Designing a nanobody against molybdopterin synthase catalytic subunit

Target, molybdopterin synthase catalytic subunit from Actinomycetota: MTEVLRATVSDQPLSVEEHAKLVENAAAGAVVTFSGVVRDHDHGRSVRELEYVGHPSAGDVVAEVVSDVLAKFTGVRAVAVSHRVGELAIGDVALAVAVSAEHRAEAFAMCSELVDEVKRRLPVWKRQVFADGTDEWVNCP

Starting nanobody, numbered sequentially along the chain: QVQLVESGGGLVQAGGSLRLSCAASGSDISDVKVGWYRQAPGKQRELVAAITYKDLLFYADSVKGRFTLSRDNAKNTVYLQMNSLKPEDTAVYYCNVDDGDDYWGQGTQVTVSS

All structures and binding outcomes here are predictions from modeled complexes, not measurements.

1. Problem: What does Thr52→Ile do in the binder's CDR2? Solution: Predicted affinity falls, so the starting design remains the baseline. Thr52 rests against target Pro123 and Trp125, where isoleucine may be too bulky, although the variant cannot be placed reliably.

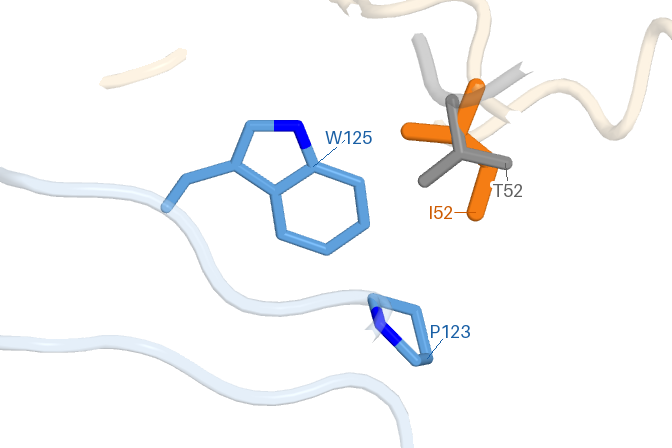
Thr52→Ile, with the old side chain gray, the new one orange, and target Pro123 and Trp125 blue. Throughout, dashed lines are the polar contacts of just the one model drawn; only those that persist from model to model count as bonds in the text.

2. Problem: How does Lys54→Arg/Asp102→Arg, in CDR2 and CDR3, fare? Solution: It is predicted to impair binding. Binder Lys54 forms a salt bridge with target Glu64 but lies near target Arg121, while Asp102 has no steady partner. Added positive charge may be unwelcome, but the new complex is too uncertain to tell.

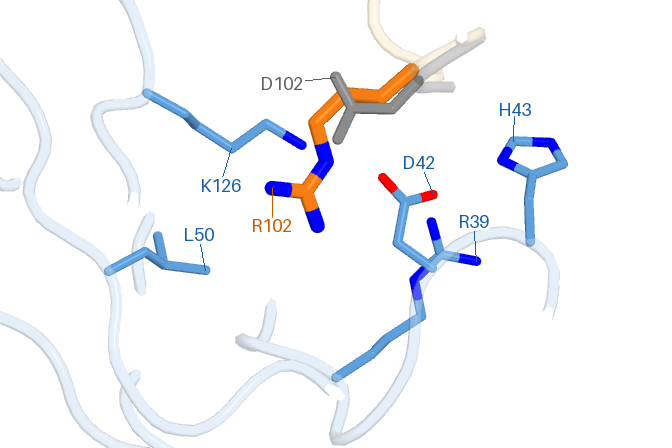
Asp102→Arg laid onto the earlier pose, with target Arg39, Asp42, His43 and Lys126.

3. Problem: What follows from Leu57→Lys/Asp98→Gly, in CDR2 and CDR3? Solution: Predicted affinity rises sharply, and this variant becomes the baseline. Neither position makes much contact before or after, but the binder shifts: its Asp99 now pairs with target Lys119 and lies against Trp125, and its Lys33 meets target Arg120. Glycine may let CDR3 settle closer, though neither replacement is tested alone.

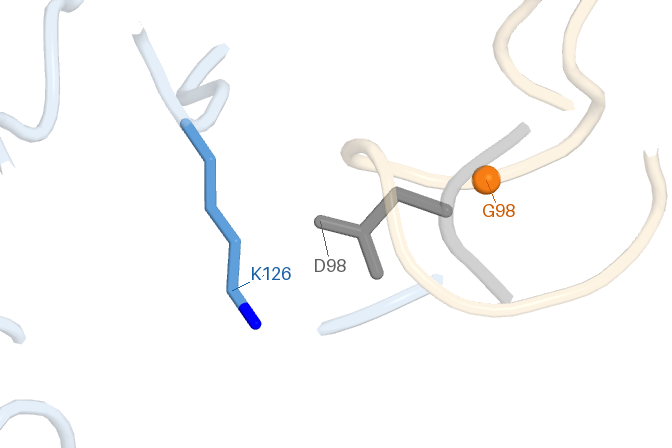
Asp98→Gly, shown with target Lys126.

4. Problem: What is the effect of Lys33→Ser/Leu56→Val, in CDR1 and CDR2? Solution: This is a far poorer predicted binder, with no dependable placement. Lys33 hydrogen-bonds to the backbone of target Lys119, Leu122 and Val124, and Leu56 covers target His55 and Pro123. The shorter side chains probably cannot reach all these partners.

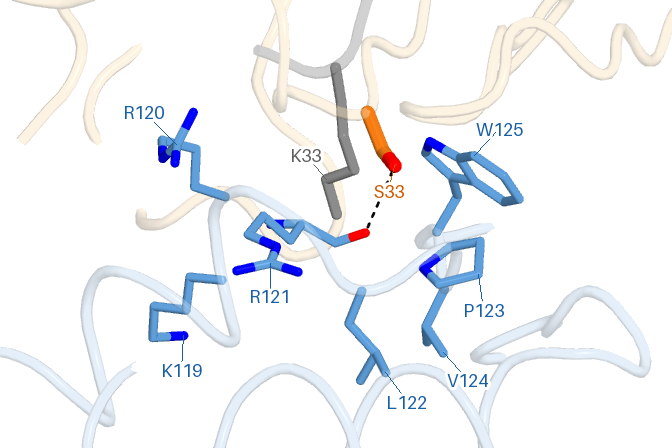
Lys33→Ser beside the target stretch from Lys119 to Trp125.

5. Problem: How does Phe58→Met/Asp99→Glu, in CDR2 and CDR3, compare with the baseline? Solution: It is predicted to improve binding, and both replacements are kept. Flexible Met58 retains target Val53 and Trp125 and adds Gly54 and His55. Glu99 preserves the salt bridge to target Lys119 and the backbone bond to Lys126, but leaves Trp125. Binder Gly98 gains a backbone hydrogen bond to that tryptophan, and Asp101 switches from target Lys126 to Lys119. Either replacement could be responsible.

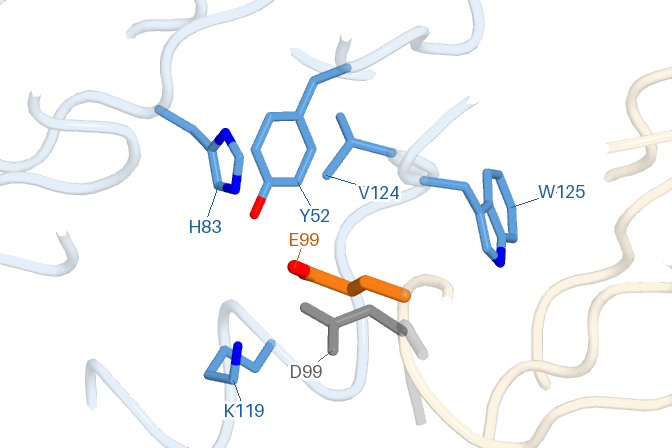
Asp99→Glu among target Tyr52, His83, Lys119, Val124 and Trp125.

6. Problem: What happens with Lys54→Arg/Lys57→Phe, both in CDR2? Solution: Predicted affinity decreases. Arg54 exchanges an unfavorable approach to target Arg121 for a salt bridge with Glu64, while position 57 still only grazes target His55. These contacts do not explain the decline.

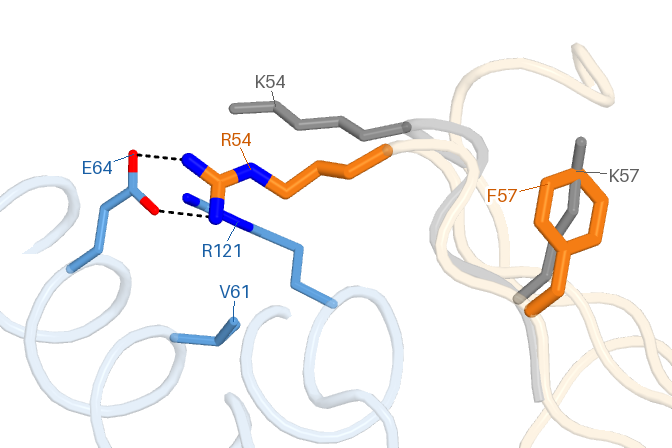
Lys54→Arg/Lys57→Phe, with target Val61, Glu64 and Arg121.

7. Problem: What does Tyr53→Ile/Gly98→Arg do in CDR2 and CDR3? Solution: The pair is predicted to be very harmful. Ile53 still touches target Arg121 but lacks tyrosine's hydrogen bond. Arg98 reaches target Asn139 and Cys140, yet brings positive charge close to Lys119. The binder moves, losing its Glu99 backbone bond and Asp101 salt bridge, perhaps through repulsion and crowding.

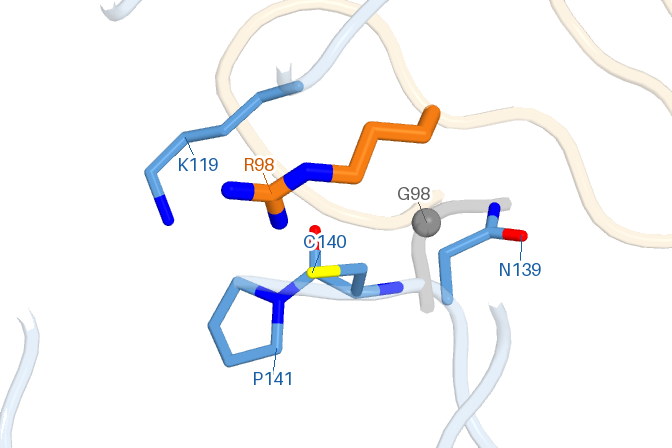
Gly98→Arg, with target Lys119, Asn139, Cys140 and Pro141.

8. Problem: How does Ala50→Leu in CDR2 fare? Solution: Predicted affinity falls steeply. The methyl group of Ala50 sits against target Trp125, and leucine probably overfills that space, though no trustworthy arrangement emerges for the variant.

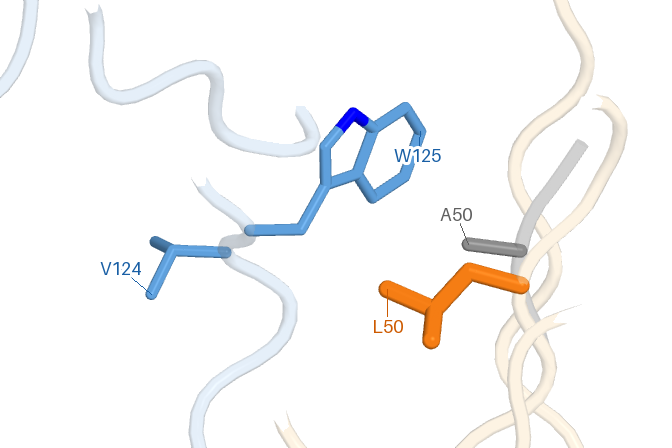
Ala50→Leu beside target Val124 and Trp125.

9. Problem: What comes of Lys33→Pro/Gly35→Tyr in CDR1? Solution: It is predicted to impair binding severely, and the variant's position is uncertain. Proline cannot supply lysine's hydrogen bonds to the target backbone. Tyrosine may also crowd target Trp125, which Gly35 only brushes.

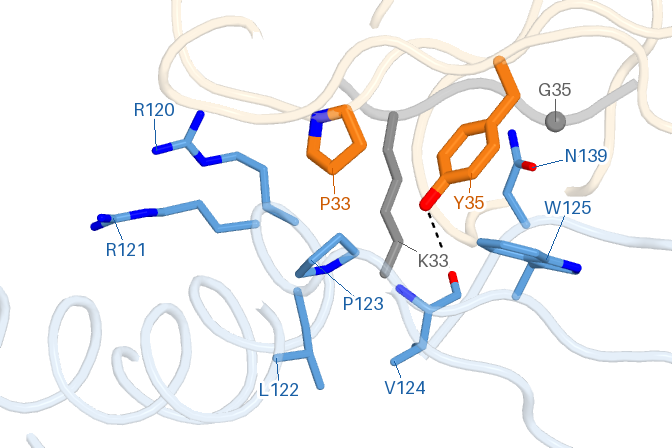
Lys33→Pro/Gly35→Tyr, with target Arg120 through Trp125 and Asn139.

10. Problem: What about Gly35→Ile/Gly100→Glu, in CDR1 and CDR3? Solution: Predicted affinity decreases greatly. Ile35 presses on target Trp125, while Glu100 makes only glancing contacts. The binder shifts, and its framework residues Arg45 and Leu47 lose their backbone bonds to target Val129 and Arg127. Added bulk may pry the chains apart.

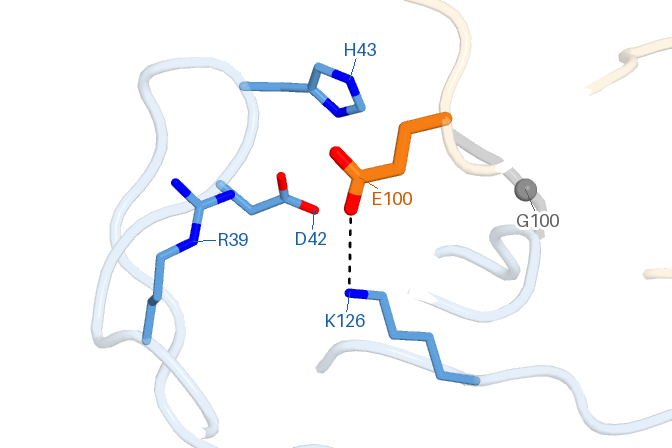
Gly100→Glu, with the old binder laid onto the new pose near target Arg39, Asp42, His43 and Lys126.

11. Problem: How does Thr52→Ile in CDR2 behave on the current baseline? Solution: The variant is a much poorer predicted binder. Thr52 still lies against target Pro123 and Trp125, and isoleucine again leaves the complex unresolved. Two setbacks suggest that threonine's size or hydroxyl suits this spot.

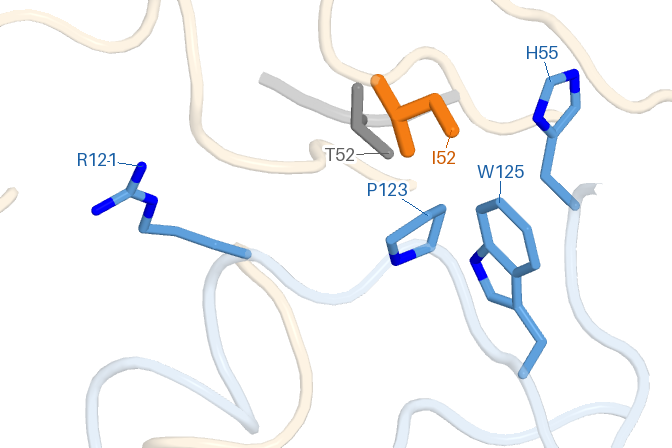
Thr52→Ile among target His55, Arg121, Pro123 and Trp125.

12. Problem: What does Lys33→Ser/Val34→Ile do in CDR1? Solution: Predicted affinity falls a long way. Ser33 bonds to the backbone of target Arg120 and Arg121 instead of Lys119, Leu122 and Val124, while position 34 stays marginal. The displaced binder finds other contacts but loses the backbone bonds of its Arg45 and Leu47. Lysine's reach may be what holds the chains in register.

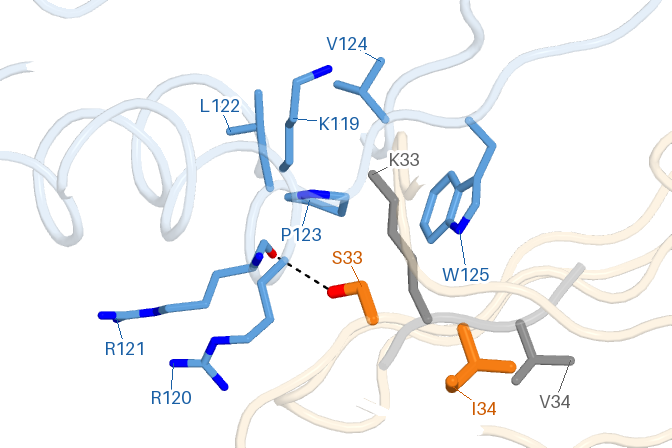
Lys33→Ser/Val34→Ile along target Lys119 through Trp125.

13. Problem: What results from Gly98→Asp/Glu99→Asp in CDR3? Solution: Restoring these starting residues is predicted to be strongly harmful. Asp98 hydrogen-bonds to target Asn139 in place of glycine's bond to Trp125, and position 99 loses target Lys119 and Lys126 as the binder moves. Asp99 reaches both when next to glycine in variant 3, which points to Asp98 as the likelier cause.

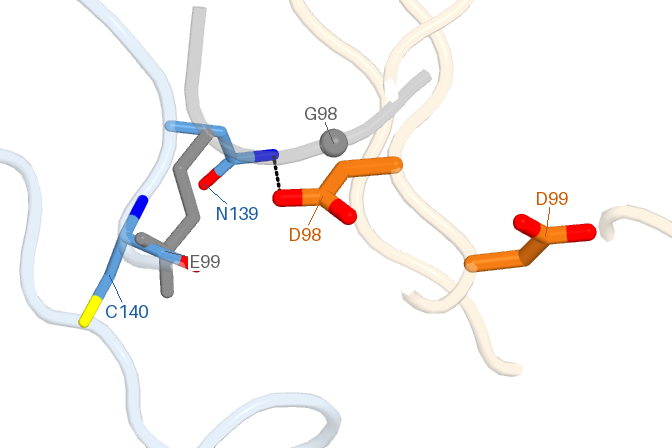
Gly98→Asp/Glu99→Asp, with the old binder laid onto the new pose near target Asn139 and Cys140.

14. Problem: How does Asp31→Glu/Tyr53→Trp, in CDR1 and CDR2, compare? Solution: It is a poorer predicted binder. Glu31 adds a salt bridge to target Arg120, and Trp53 lies against target Glu64 and Arg121, bonding to the latter's backbone. Binder Gly98 loses its bond to target Trp125, but given the gains, the contacts offer no clear explanation.

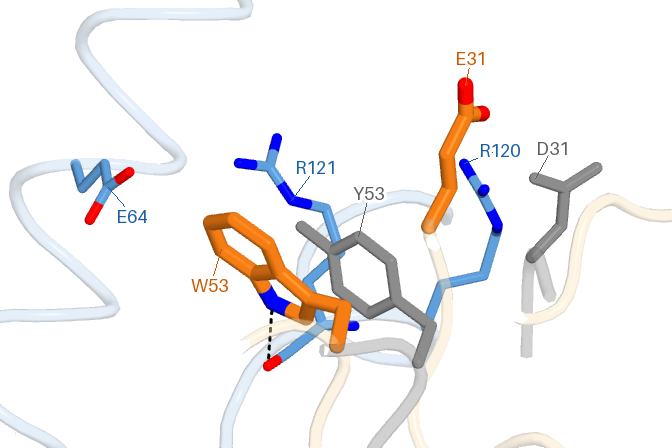
Asp31→Glu/Tyr53→Trp, with target Glu64, Arg120 and Arg121.

15. Problem: What is the effect of Tyr53→Glu in CDR2? Solution: Predicted affinity increases, and the replacement joins the baseline. Glu53 stays against target Arg121 and turns a hydrogen bond into a salt bridge. Because this is the only change, charge pairing is the likely reason.

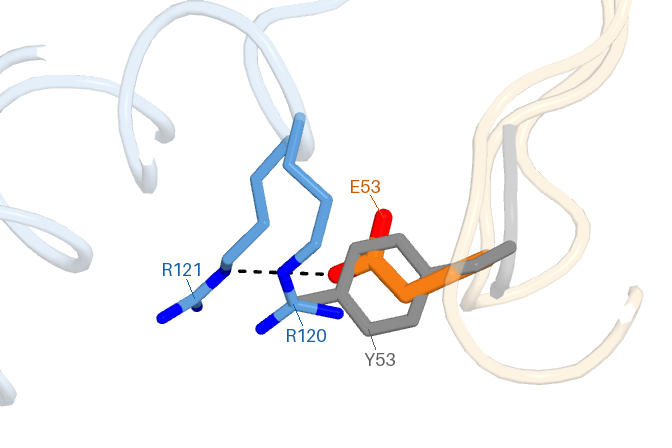
Tyr53→Glu beside target Arg120 and Arg121.

16. Problem: What happens with Gly100→Tyr in CDR3? Solution: It is predicted to impair binding greatly. Gly100 skims target Trp125, Lys126 and Val129, whereas tyrosine finds no stable partner. The binder shifts, its Asp102 meeting target His43 while its framework Tyr37 and Gln44 lose target Lys126 and Gln128. The loop may need glycine's small size or flexibility.

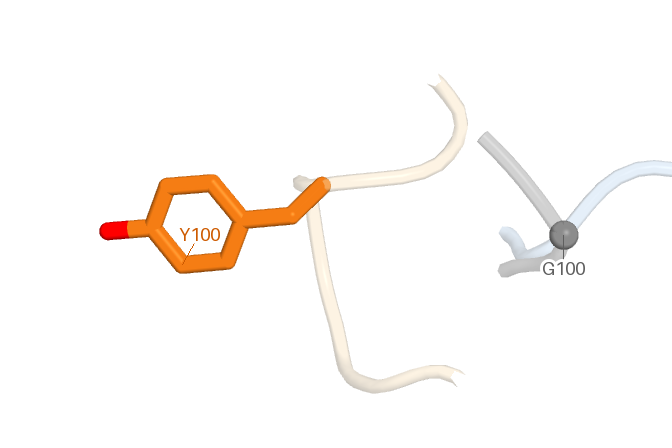
Gly100→Tyr, with the old binder laid onto the new pose and no target residue close enough to draw.

17. Problem: How does Leu56→Glu/Glu99→Gly, in CDR2 and CDR3, fare? Solution: Predicted affinity falls sharply. Glu56 hydrogen-bonds to target His55 but gives up Pro123, and Gly99 loses the salt bridge to target Lys119 and the backbone bond to Lys126. The binder also moves, and either replacement could be to blame.

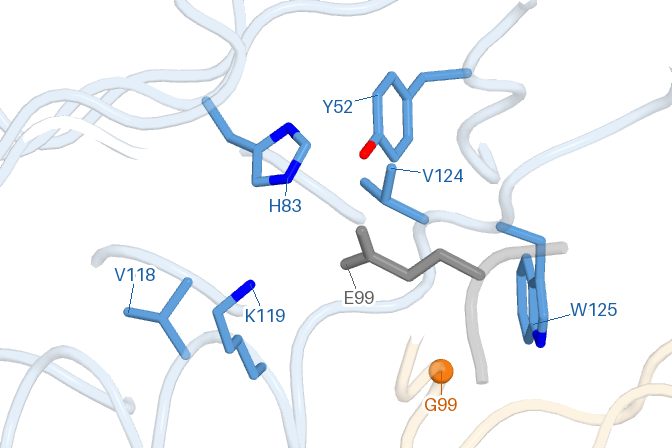
Glu99→Gly, with target Tyr52, His83, Lys119 and Trp125.

The best design is variant 15, a far better predicted binder than the start, with a confidently modeled interface. It carries Tyr53→Glu/Leu57→Lys/Phe58→Met/Asp98→Gly/Asp99→Glu.

Final nanobody: QVQLVESGGGLVQAGGSLRLSCAASGSDISDVKVGWYRQAPGKQRELVAAITEKDLKMYADSVKGRFTLSRDNAKNTVYLQMNSLKPEDTAVYYCNVGEGDDYWGQGTQVTVSS

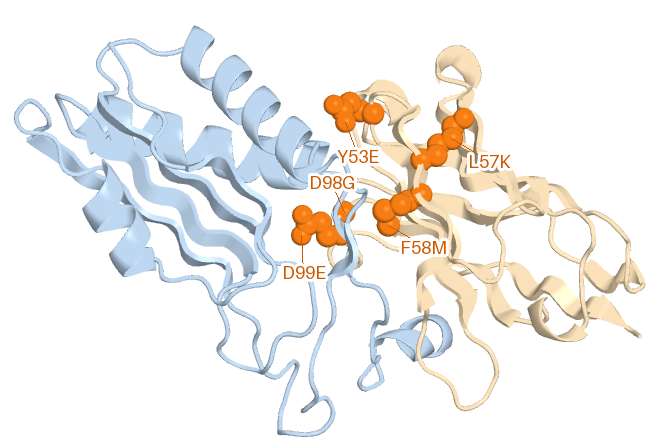
The final complex, with the target pale blue, the binder pale orange and side chains that differ from the start as orange spheres.

The predictions favor a binder that fits closely around target Trp125 and bonds to the neighboring backbone. Binder Lys33 supplies a long hydrogen-bond donor, while framework Tyr37, Arg45 and Leu47 hold the target backbone between Lys126 and Val129. Small Ala50 and Thr52 sit against the tryptophan, and hydrophobic Leu56 and Met58 cover target Pro123 and Val53 through His55. Acidic side chains are favored at binder position 53, facing target Arg121, and at 99 and 101, facing target Lys119.

The predictions disfavor enlarging binder positions 50 and 52 or replacing Gly100. They also argue against losing Lys33, Gly35 or Gly98, and against arginine at 54, although that evidence comes from paired replacements. An extra salt bridge alone does not ensure higher predicted affinity, so each new contact should be weighed against those it displaces.